Side-chain choices for a minibinder against a DUF2335 protein

A surface built from helices and rich in nonpolar residues poses a particular chemical problem. Burying its methionines, isoleucines and aromatic rings is favorable, but such groups offer few directional interactions, so a partner has to match their shape while also satisfying the polar groups among them. The site considered here, on a DUF2335 domain-containing protein from Bacteroidia, was of this kind, and the binder was a helical miniprotein of 80 residues.

Target sequence: MQTSWLNSINQNIDNQIETYISVKDYRFYQIEKLKRIAALLDREEKSHCLNCKHGKIELEKIVNELDRLINKSGVNRSEYEKRVEKLIKHLKNDHNIYQAHHFTYTYSGIYTLVGIAFGLTLSYGIFYSFNPHLFFMCAGIGMVIGNILGARKDSFQKRSGKQI

Starting binder sequence: SDDNFFDFRNIIGGMYFAAGSEDEKLAKKKVKEAADLVKKDEELKQYVEDELAELEAKGKLNPFQEFDKEFYKDVLKEVN

Modelled complex:
Amino acid sequence: MQTSWLNSINQNIDNQIETYISVKDYRFYQIEKLKRIAALLDREEKSHCLNCKHGKIELEKIVNELDRLINKSGVNRSEYEKRVEKLIKHLKNDHNIYQAHHFTYTYSGIYTLVGIAFGLTLSYGIFYSFNPHLFFMCAGIGMVIGNILGARKDSFQKRSGKQI
Amino acid sequence: SDDNFFDFRNIIGGMYFAAGSEDEKLAKKKVKEAADLVKKDEELKQYVEDELAELEAKGKLNPFQEFDKEFYKDVLKEVN
Repeated sequence: MQTSWLNSINQNIDNQIETYISVKDYRFYQIEKLKRIAALLDREEKSHCLNCKHGKIELEKIVNELDRLINKSGVNRSEYEKRVEKLIKHLKNDHNIYQAHHFTYTYSGIYTLVGIAFGLTLSYGIFYSFNPHLFFMCAGIGMVIGNILGARKDSFQKRSGKQI
Repeated sequence: SDDNFFDFRNIIGGMYFAAGSEDEKLAKKKVKEAADLVKKDEELKQYVEDELAELEAKGKLNPFQEFDKEFYKDVLKEVN
């Protein structure tokens, strides 16, 4: 069951979108994500998180300023992105809640590097020199392993309600 | 979709493997597989276009970025 605050902020977001935001900008700035952030902040505040209370106040301000933040200038757009990023960072750092594909991206990067290191070890161990074939083959294998492990973690986060 | 995004990322890994093993048939297959996903998934198409635009805007690219740029170009060419 949604709280009174969550119903109010969702309605305000809808009103701001209808009044001020084009369909193109809605998609480009991923404004629908604000509703998900609202729901997560409201849910996690029940654990007596002071930063969630501050986050809810900040989200109200962002929503009330949506016309200025999106429709005026690139400086204001940058301000929007930074303020939303701060809320997302709070959810990540304090509640282990991550954006979609977060672990797929991070694990694929990490495991590609591991694959490269392994490929370089084989290159110098077998050929006593850099072997670009081993380098790229091992990078590709590492990337696939990282993608698989990252996607599993992202899926677990989504099923656990810990995905934005 | 999340499934198409996962498949697309694995295709990139397969492209690195094809390049390292000099397997042109596998490389062409992976480009076609990626193009088929992009044709079906407008969010994935937008992702590929955005990544390519970012890479084209950079002044210097490392070898993986150069490879990714050419791969994204090949995929979008195959879509059209």

Every structure and every effect on binding described here was predicted by computation, and none was measured.

In the starting model, binder helix 1 supplied most of the interface. Near its beginning, D2 formed a salt bridge with target K158, and F5 and F6 lay against the target surface. Binder R9 made hydrogen bonds with target S108 and N147, and binder N10 also bonded to N147. Farther along, binder I12, Y16 and F17 covered a nonpolar stretch formed by target M137, G140, I141 and M143. From helix 4, binder F64 reached a neighboring patch around target F136. Each variant was built on and compared with the parent sequence, meaning the best design up to that point.

The first variant carried F17→Y in binder helix 1, and predicted affinity stayed about the same. Both rings rested against target M137 and I141. Tyrosine is phenylalanine with a hydroxyl at the tip, and the site apparently accommodated that group without gaining anything from it. The parent sequence kept F17.

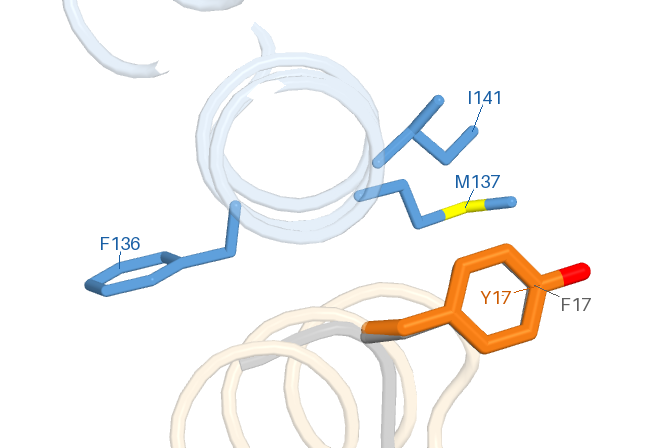
Binder F17→Y beside target F136, M137 and I141, with the old side chain in gray, the new one in orange and target residues in blue. These views use one predicted model apiece and draw its polar contacts as dashes; the text counts only contacts that most of the models share.

The same exchange near the start of helix 1, F5→Y, also left predicted affinity essentially unchanged. Phenylalanine lay against target H101, T104 and Y105, and tyrosine stayed with H101 and T104 while losing Y105. Keeping an aromatic ring may have mattered more than its exact set of neighbors. The substitution was not retained.

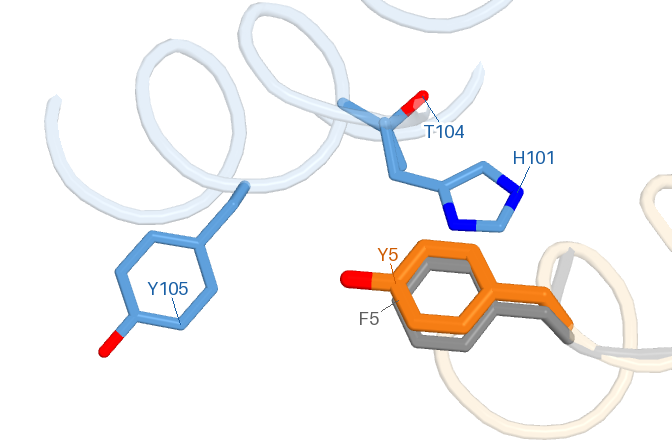
Binder F5→Y with target H101, T104 and Y105.

With G13→H, in the middle of helix 1, predicted affinity decreased. The glycine had made only glancing contact with target G140, M143 and V144, and the histidine variant could not be placed reliably on the target. A glycine facing another helix can mark a spot where space is short, so the imidazole ring was plausibly too large, although there was no dependable structure to confirm a clash. G13 stayed.

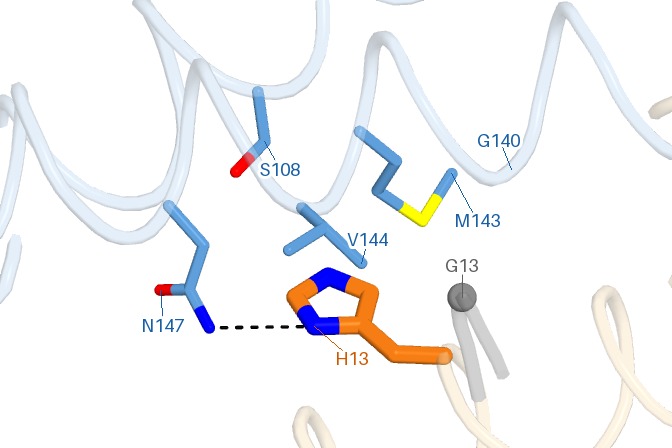
Binder G13→H among target S108, G140, M143, V144 and N147.

In helix 4, F64→L increased predicted affinity. The phenylalanine had contacted target I116, F135, F136 and A139, whereas leucine kept only I116 and F136. The contacts alone therefore did not explain the gain. One possibility is that a smaller, branched side chain settled more easily into this nonpolar patch than a rigid ring did. L64 became part of the parent sequence.

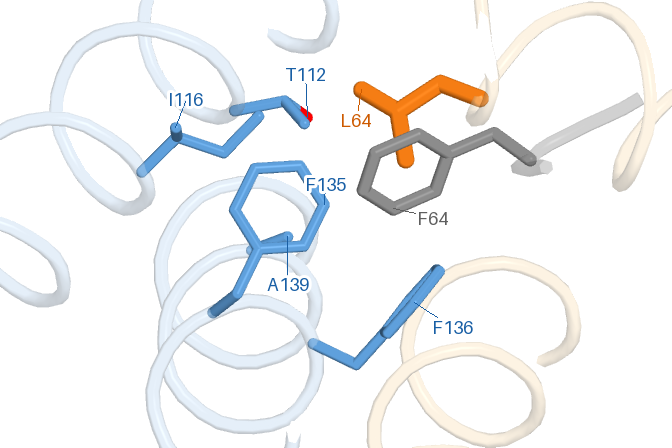
Binder F64→L with target T112, I116, F135, F136 and A139.

Removing a hydroxyl from helix 1 by Y16→F decreased predicted affinity. Either ring lay across target F136, A139, G140 and M143. Elsewhere, binder S21 gained contact with target M137, and binder R9 lost its close fit against target N147. The result suggested that the hydroxyl contributed something, but no hydrogen bond to the target accounted for it, and its role remained unclear. Tyrosine was kept.

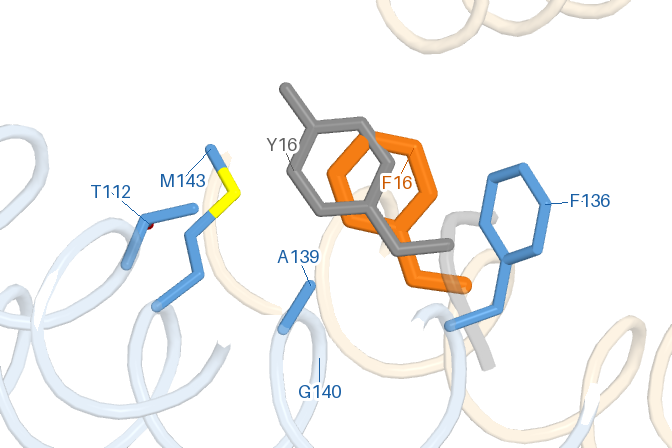
Binder Y16→F with target T112, F136, A139, G140 and M143.

The next variant combined R9→H and Y16→W, both in helix 1, and predicted affinity decreased sharply. Arginine had leaned on target Y105 and N147, with a hydrogen bond to S108 and a backbone hydrogen bond to N147. Histidine preserved only the backbone bond. Tryptophan still covered target A139, G140 and M143 but traded F136 for T112. Histidine probably lacked the reach to replace arginine, and the larger indole may have fitted poorly, but the loss could not be divided between them. Neither substitution was carried forward.

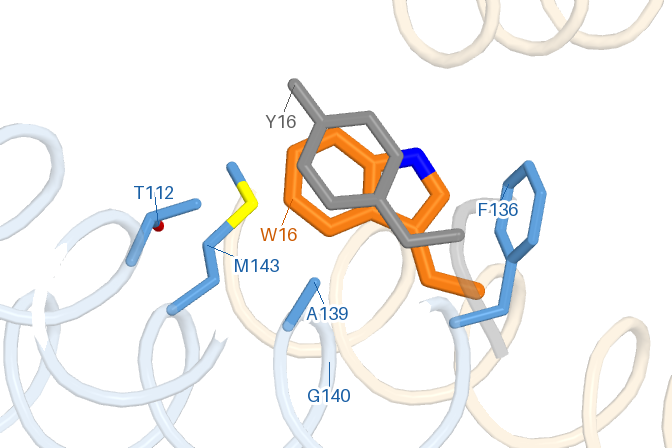
Binder Y16→W with target T112, F136, A139, G140 and M143.

Pairing G13→S in helix 1 with Q46→W in helix 3 made little difference to predicted affinity. Serine made firmer contact with target M143 than glycine had, and binder F17 picked up target G140. Away from the main site, binder position 46 switched from target F28 to target R27. Set beside the histidine result, this suggested that position 13 had room for a small side chain, though opposing effects of the two substitutions could have cancelled. The parent sequence was left as it was.

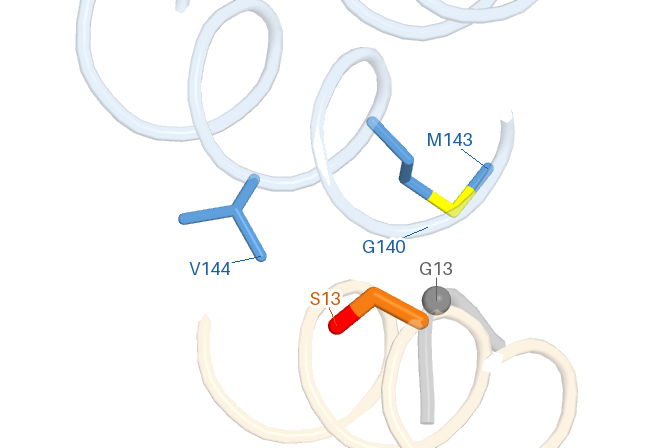
Binder G13→S with target G140, M143 and V144.

A large decrease in predicted affinity followed when Y16→L and G20→Y were made together in helix 1. In the parent sequence, Y16 covered target F136, A139, G140 and M143, and G20 made a backbone hydrogen bond with target H133. The variant gave no trustworthy bound arrangement. Leucine may have failed to replace the broad face of the ring, tyrosine may have crowded a close backbone approach, or both may have happened. The pair was discarded.

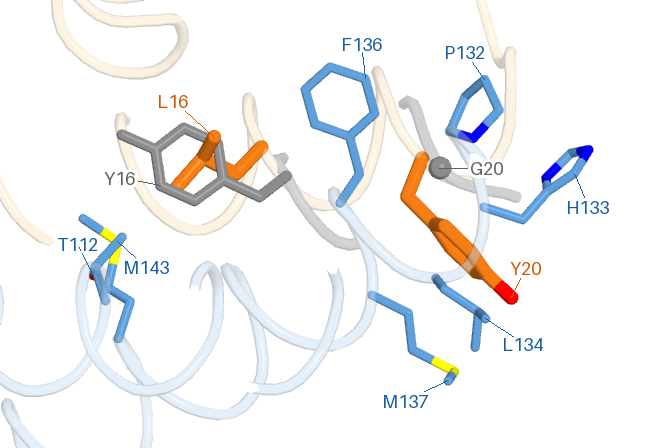
Binder Y16→L and G20→Y with target residues including H133, F136, M137 and M143.

On its own, F5→L greatly decreased predicted affinity. The ring sat against target H101 and T104 in the model of the parent sequence, and with leucine the position of the binder became uncertain. Since tyrosine had been tolerated here, the likely requirement was a flat aromatic surface, which nonpolar character alone could not supply. The same exchange had helped at binder position 64, a reminder that the effect of a substitution depends on its surroundings. F5 remained.

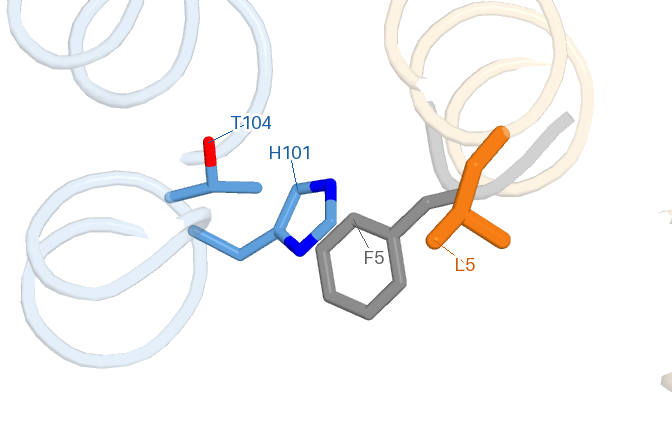
Binder F5→L with target H101 and T104.

Predicted affinity increased with F67→I, about one turn along helix 4 from L64. Phenylalanine had only grazed target F136, while isoleucine sat firmly against it. Binder P63 also came into contact with F136, binder L64 with target A139, and binder S21 with target M137, although binder R9 eased away from target N147. These shifts suggested that the more compact side chain let helix 4 seat itself better around the target ring. I67 was carried forward.

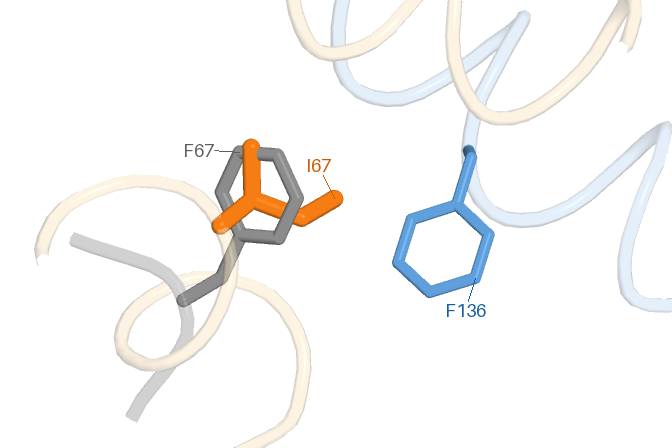
Binder F67→I with target F136.

Back in helix 1, F6→N increased predicted affinity. Phenylalanine had rested on target N147, I148 and A151, whereas asparagine only brushed H101, T104 and A151. Giving up nonpolar contact usually carries a cost, and no new bond to the target explained this gain. Perhaps the bulky ring had hindered the fit of its neighbors near target N147. The parent sequence now included N6.

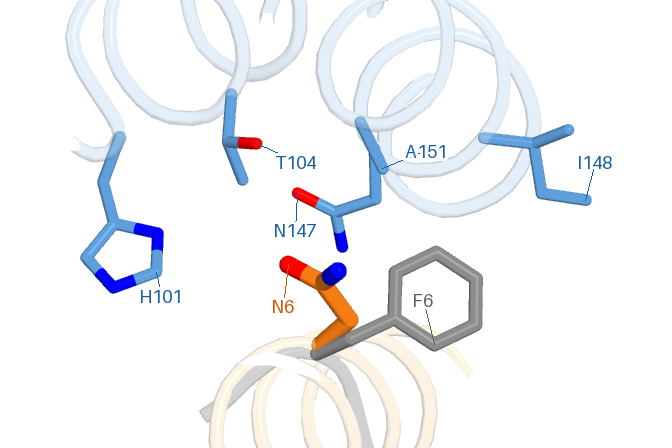
Binder F6→N with target H101, T104, N147, I148 and A151.

Introducing a charge through F17→K decreased predicted affinity steeply. The ring had been in close contact with target M137 and I141. Lysine made only marginal contact with target F136 and M137, and binder S21 lost its hold on M137 as well. Given that tyrosine had been acceptable, this position seemed to need a broad nonpolar face, and an ammonium group would be costly to bury with no opposite charge beside it. F17 was retained.

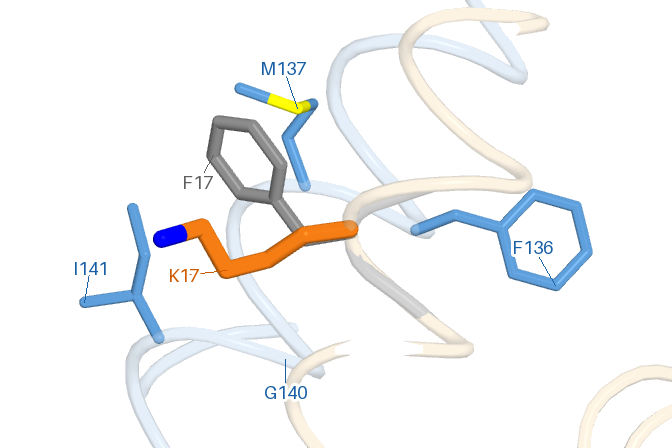
Binder F17→K with target F136, M137, G140 and I141.

Shortening the side chain at position 6 by N6→S decreased predicted affinity. Asparagine had lain loosely near target H101, T104 and A151, and serine lay just as loosely near N147 and A151, so being small and polar was evidently not enough. Binder R9 regained its close fit against target N147, but that contact had earlier disappeared in both a gain and a loss, which made it a poor guide. The contacts left the preference for asparagine unexplained, and N6 stayed.

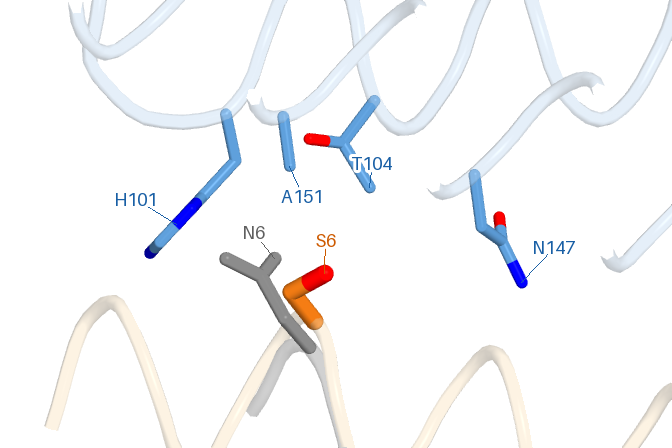
Binder N6→S with target H101, T104, N147 and A151.

A variant with two new leucines in helix 1, G14→L and S21→L, showed increased predicted affinity. Glycine had no consistent contact with the target, and L14 just reached target V144. At position 21, leucine met target M137 as serine had, but offered more nonpolar surface to the methionine. Leucine also favors a helical backbone more than glycine or serine does. Better burial and a steadier helix were both reasonable explanations, and neither substitution could be credited alone. Both entered the parent sequence.

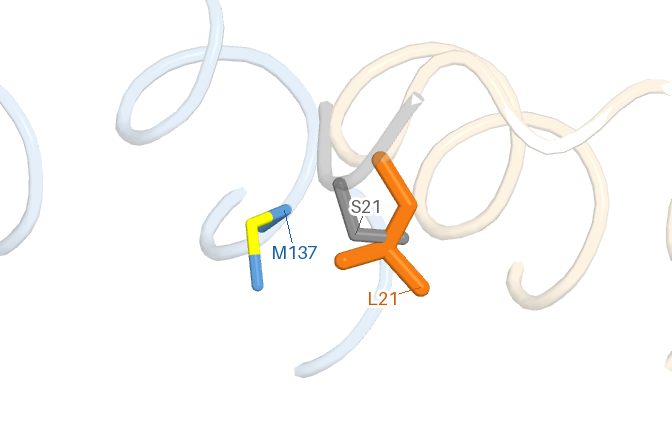
Binder S21→L with target M137.

In helix 3, Y47→K left predicted affinity about level. Tyrosine had lain against target Y105, while lysine only skimmed target H101. This aromatic contact appeared to be dispensable, in contrast to the one made by binder F17, where lysine had been so costly. The parent sequence kept Y47.

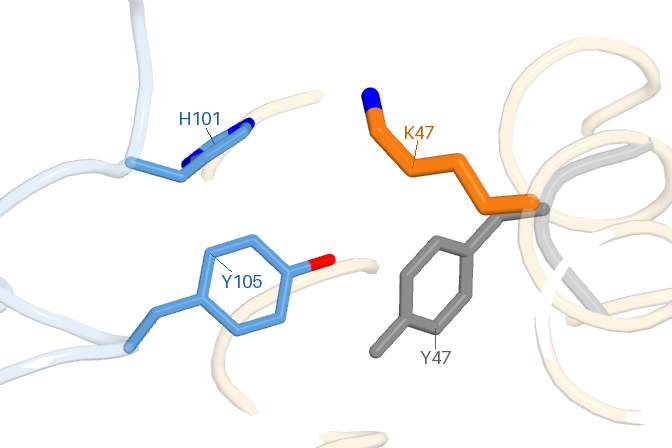
Binder Y47→K with target H101 and Y105.

Trimming one carbon from helix 4 with I67→V had no appreciable effect on predicted affinity. Valine, like isoleucine, sat against target F136. Both branch close to the backbone, so that compact shape may have been what suited the position, with the extra carbon adding little. I67 remained in place.

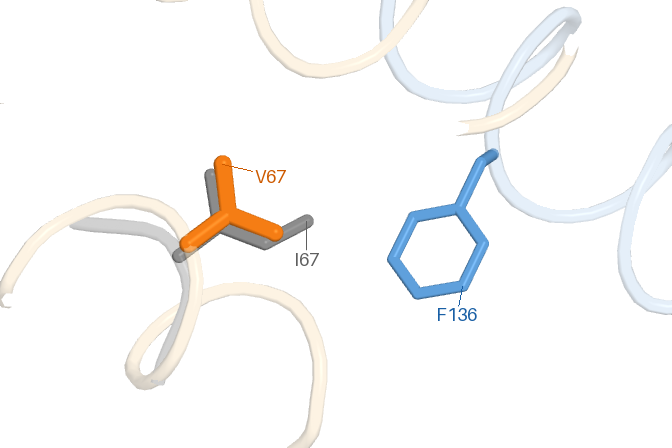
Binder I67→V with target F136.

Predicted affinity held roughly steady with L14→M in helix 1. Each side chain made only light contact with target V144. Both are nonpolar and comfortable in helices, and their equivalence was consistent with a position at the rim of the interface, where exact shape matters less. Leucine was kept.

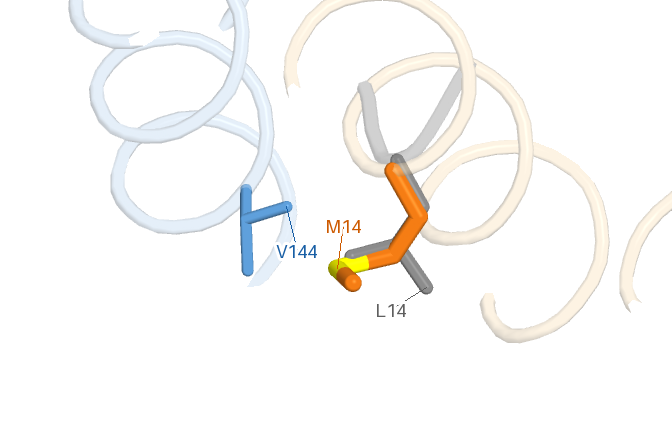
Binder L14→M with target V144.

In the loop after helix 1, E22→S produced no clear change in predicted affinity. Glutamate had rested against target H133, and the shorter serine scarcely reached it. Neither that contact nor the negative charge seemed to contribute much, and the substitution was not adopted.

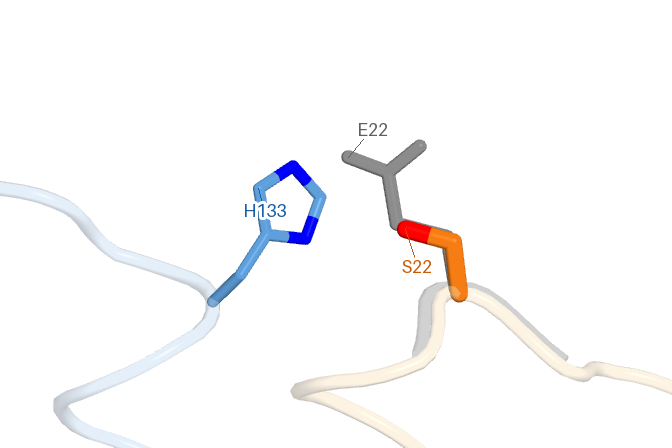
Binder E22→S with target H133.

The best design overall was therefore the one that acquired G14→L and S21→L on top of F64→L, F67→I and F6→N. Its predicted affinity was far higher than that of the starting binder, and its interface was modelled with confidence.

Final binder sequence: SDDNFNDFRNIIGLMYFAAGLEDEKLAKKKVKEAADLVKKDEELKQYVEDELAELEAKGKLNPLQEIDKEFYKDVLKEVN

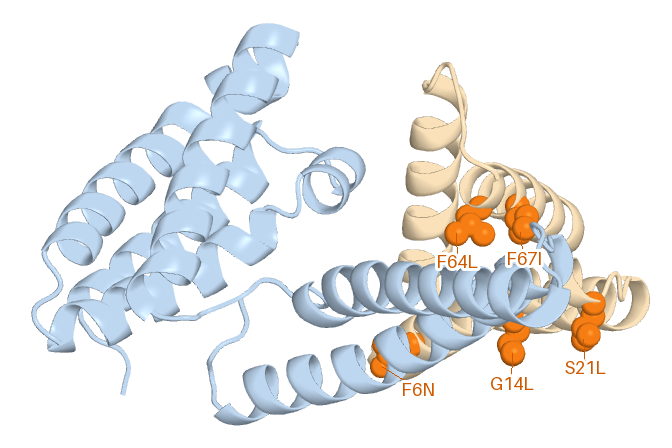
The whole final complex, with the target in pale blue, the binder in pale orange and the side chains that differ from the start as orange spheres.

Taken together, the predictions favored a binder whose first helix presented aromatic rings at positions 5, 16 and 17. Position 5, against target H101 and Y105 in the final model, accepted phenylalanine or tyrosine, as did position 17, against target M137 and I141. Position 16, over target A139, G140 and M143, did better with tyrosine than with phenylalanine. The best design also kept the hydrogen bonds from binder R9 and N10 to the region of target S108 and N147, the salt bridge from binder D2 to target K158, and the contact of binder I12 with target M143, although none of these was tested in isolation.

Around that core, the predictions favored compact aliphatic side chains facing target F136, with leucine at binder position 64 and isoleucine or valine at 67. They preferred asparagine at position 6, and leucine at 21 together with leucine or methionine at 14, while positions 22 and 47 tolerated the replacements tried. The choices to avoid were leucine at 5, lysine at 17, phenylalanine or serine at 6, and a side chain as bulky as histidine at 13. Arginine at 9 and glycine at 20 were safest left alone, since predicted affinity fell sharply when either was replaced along with Y16.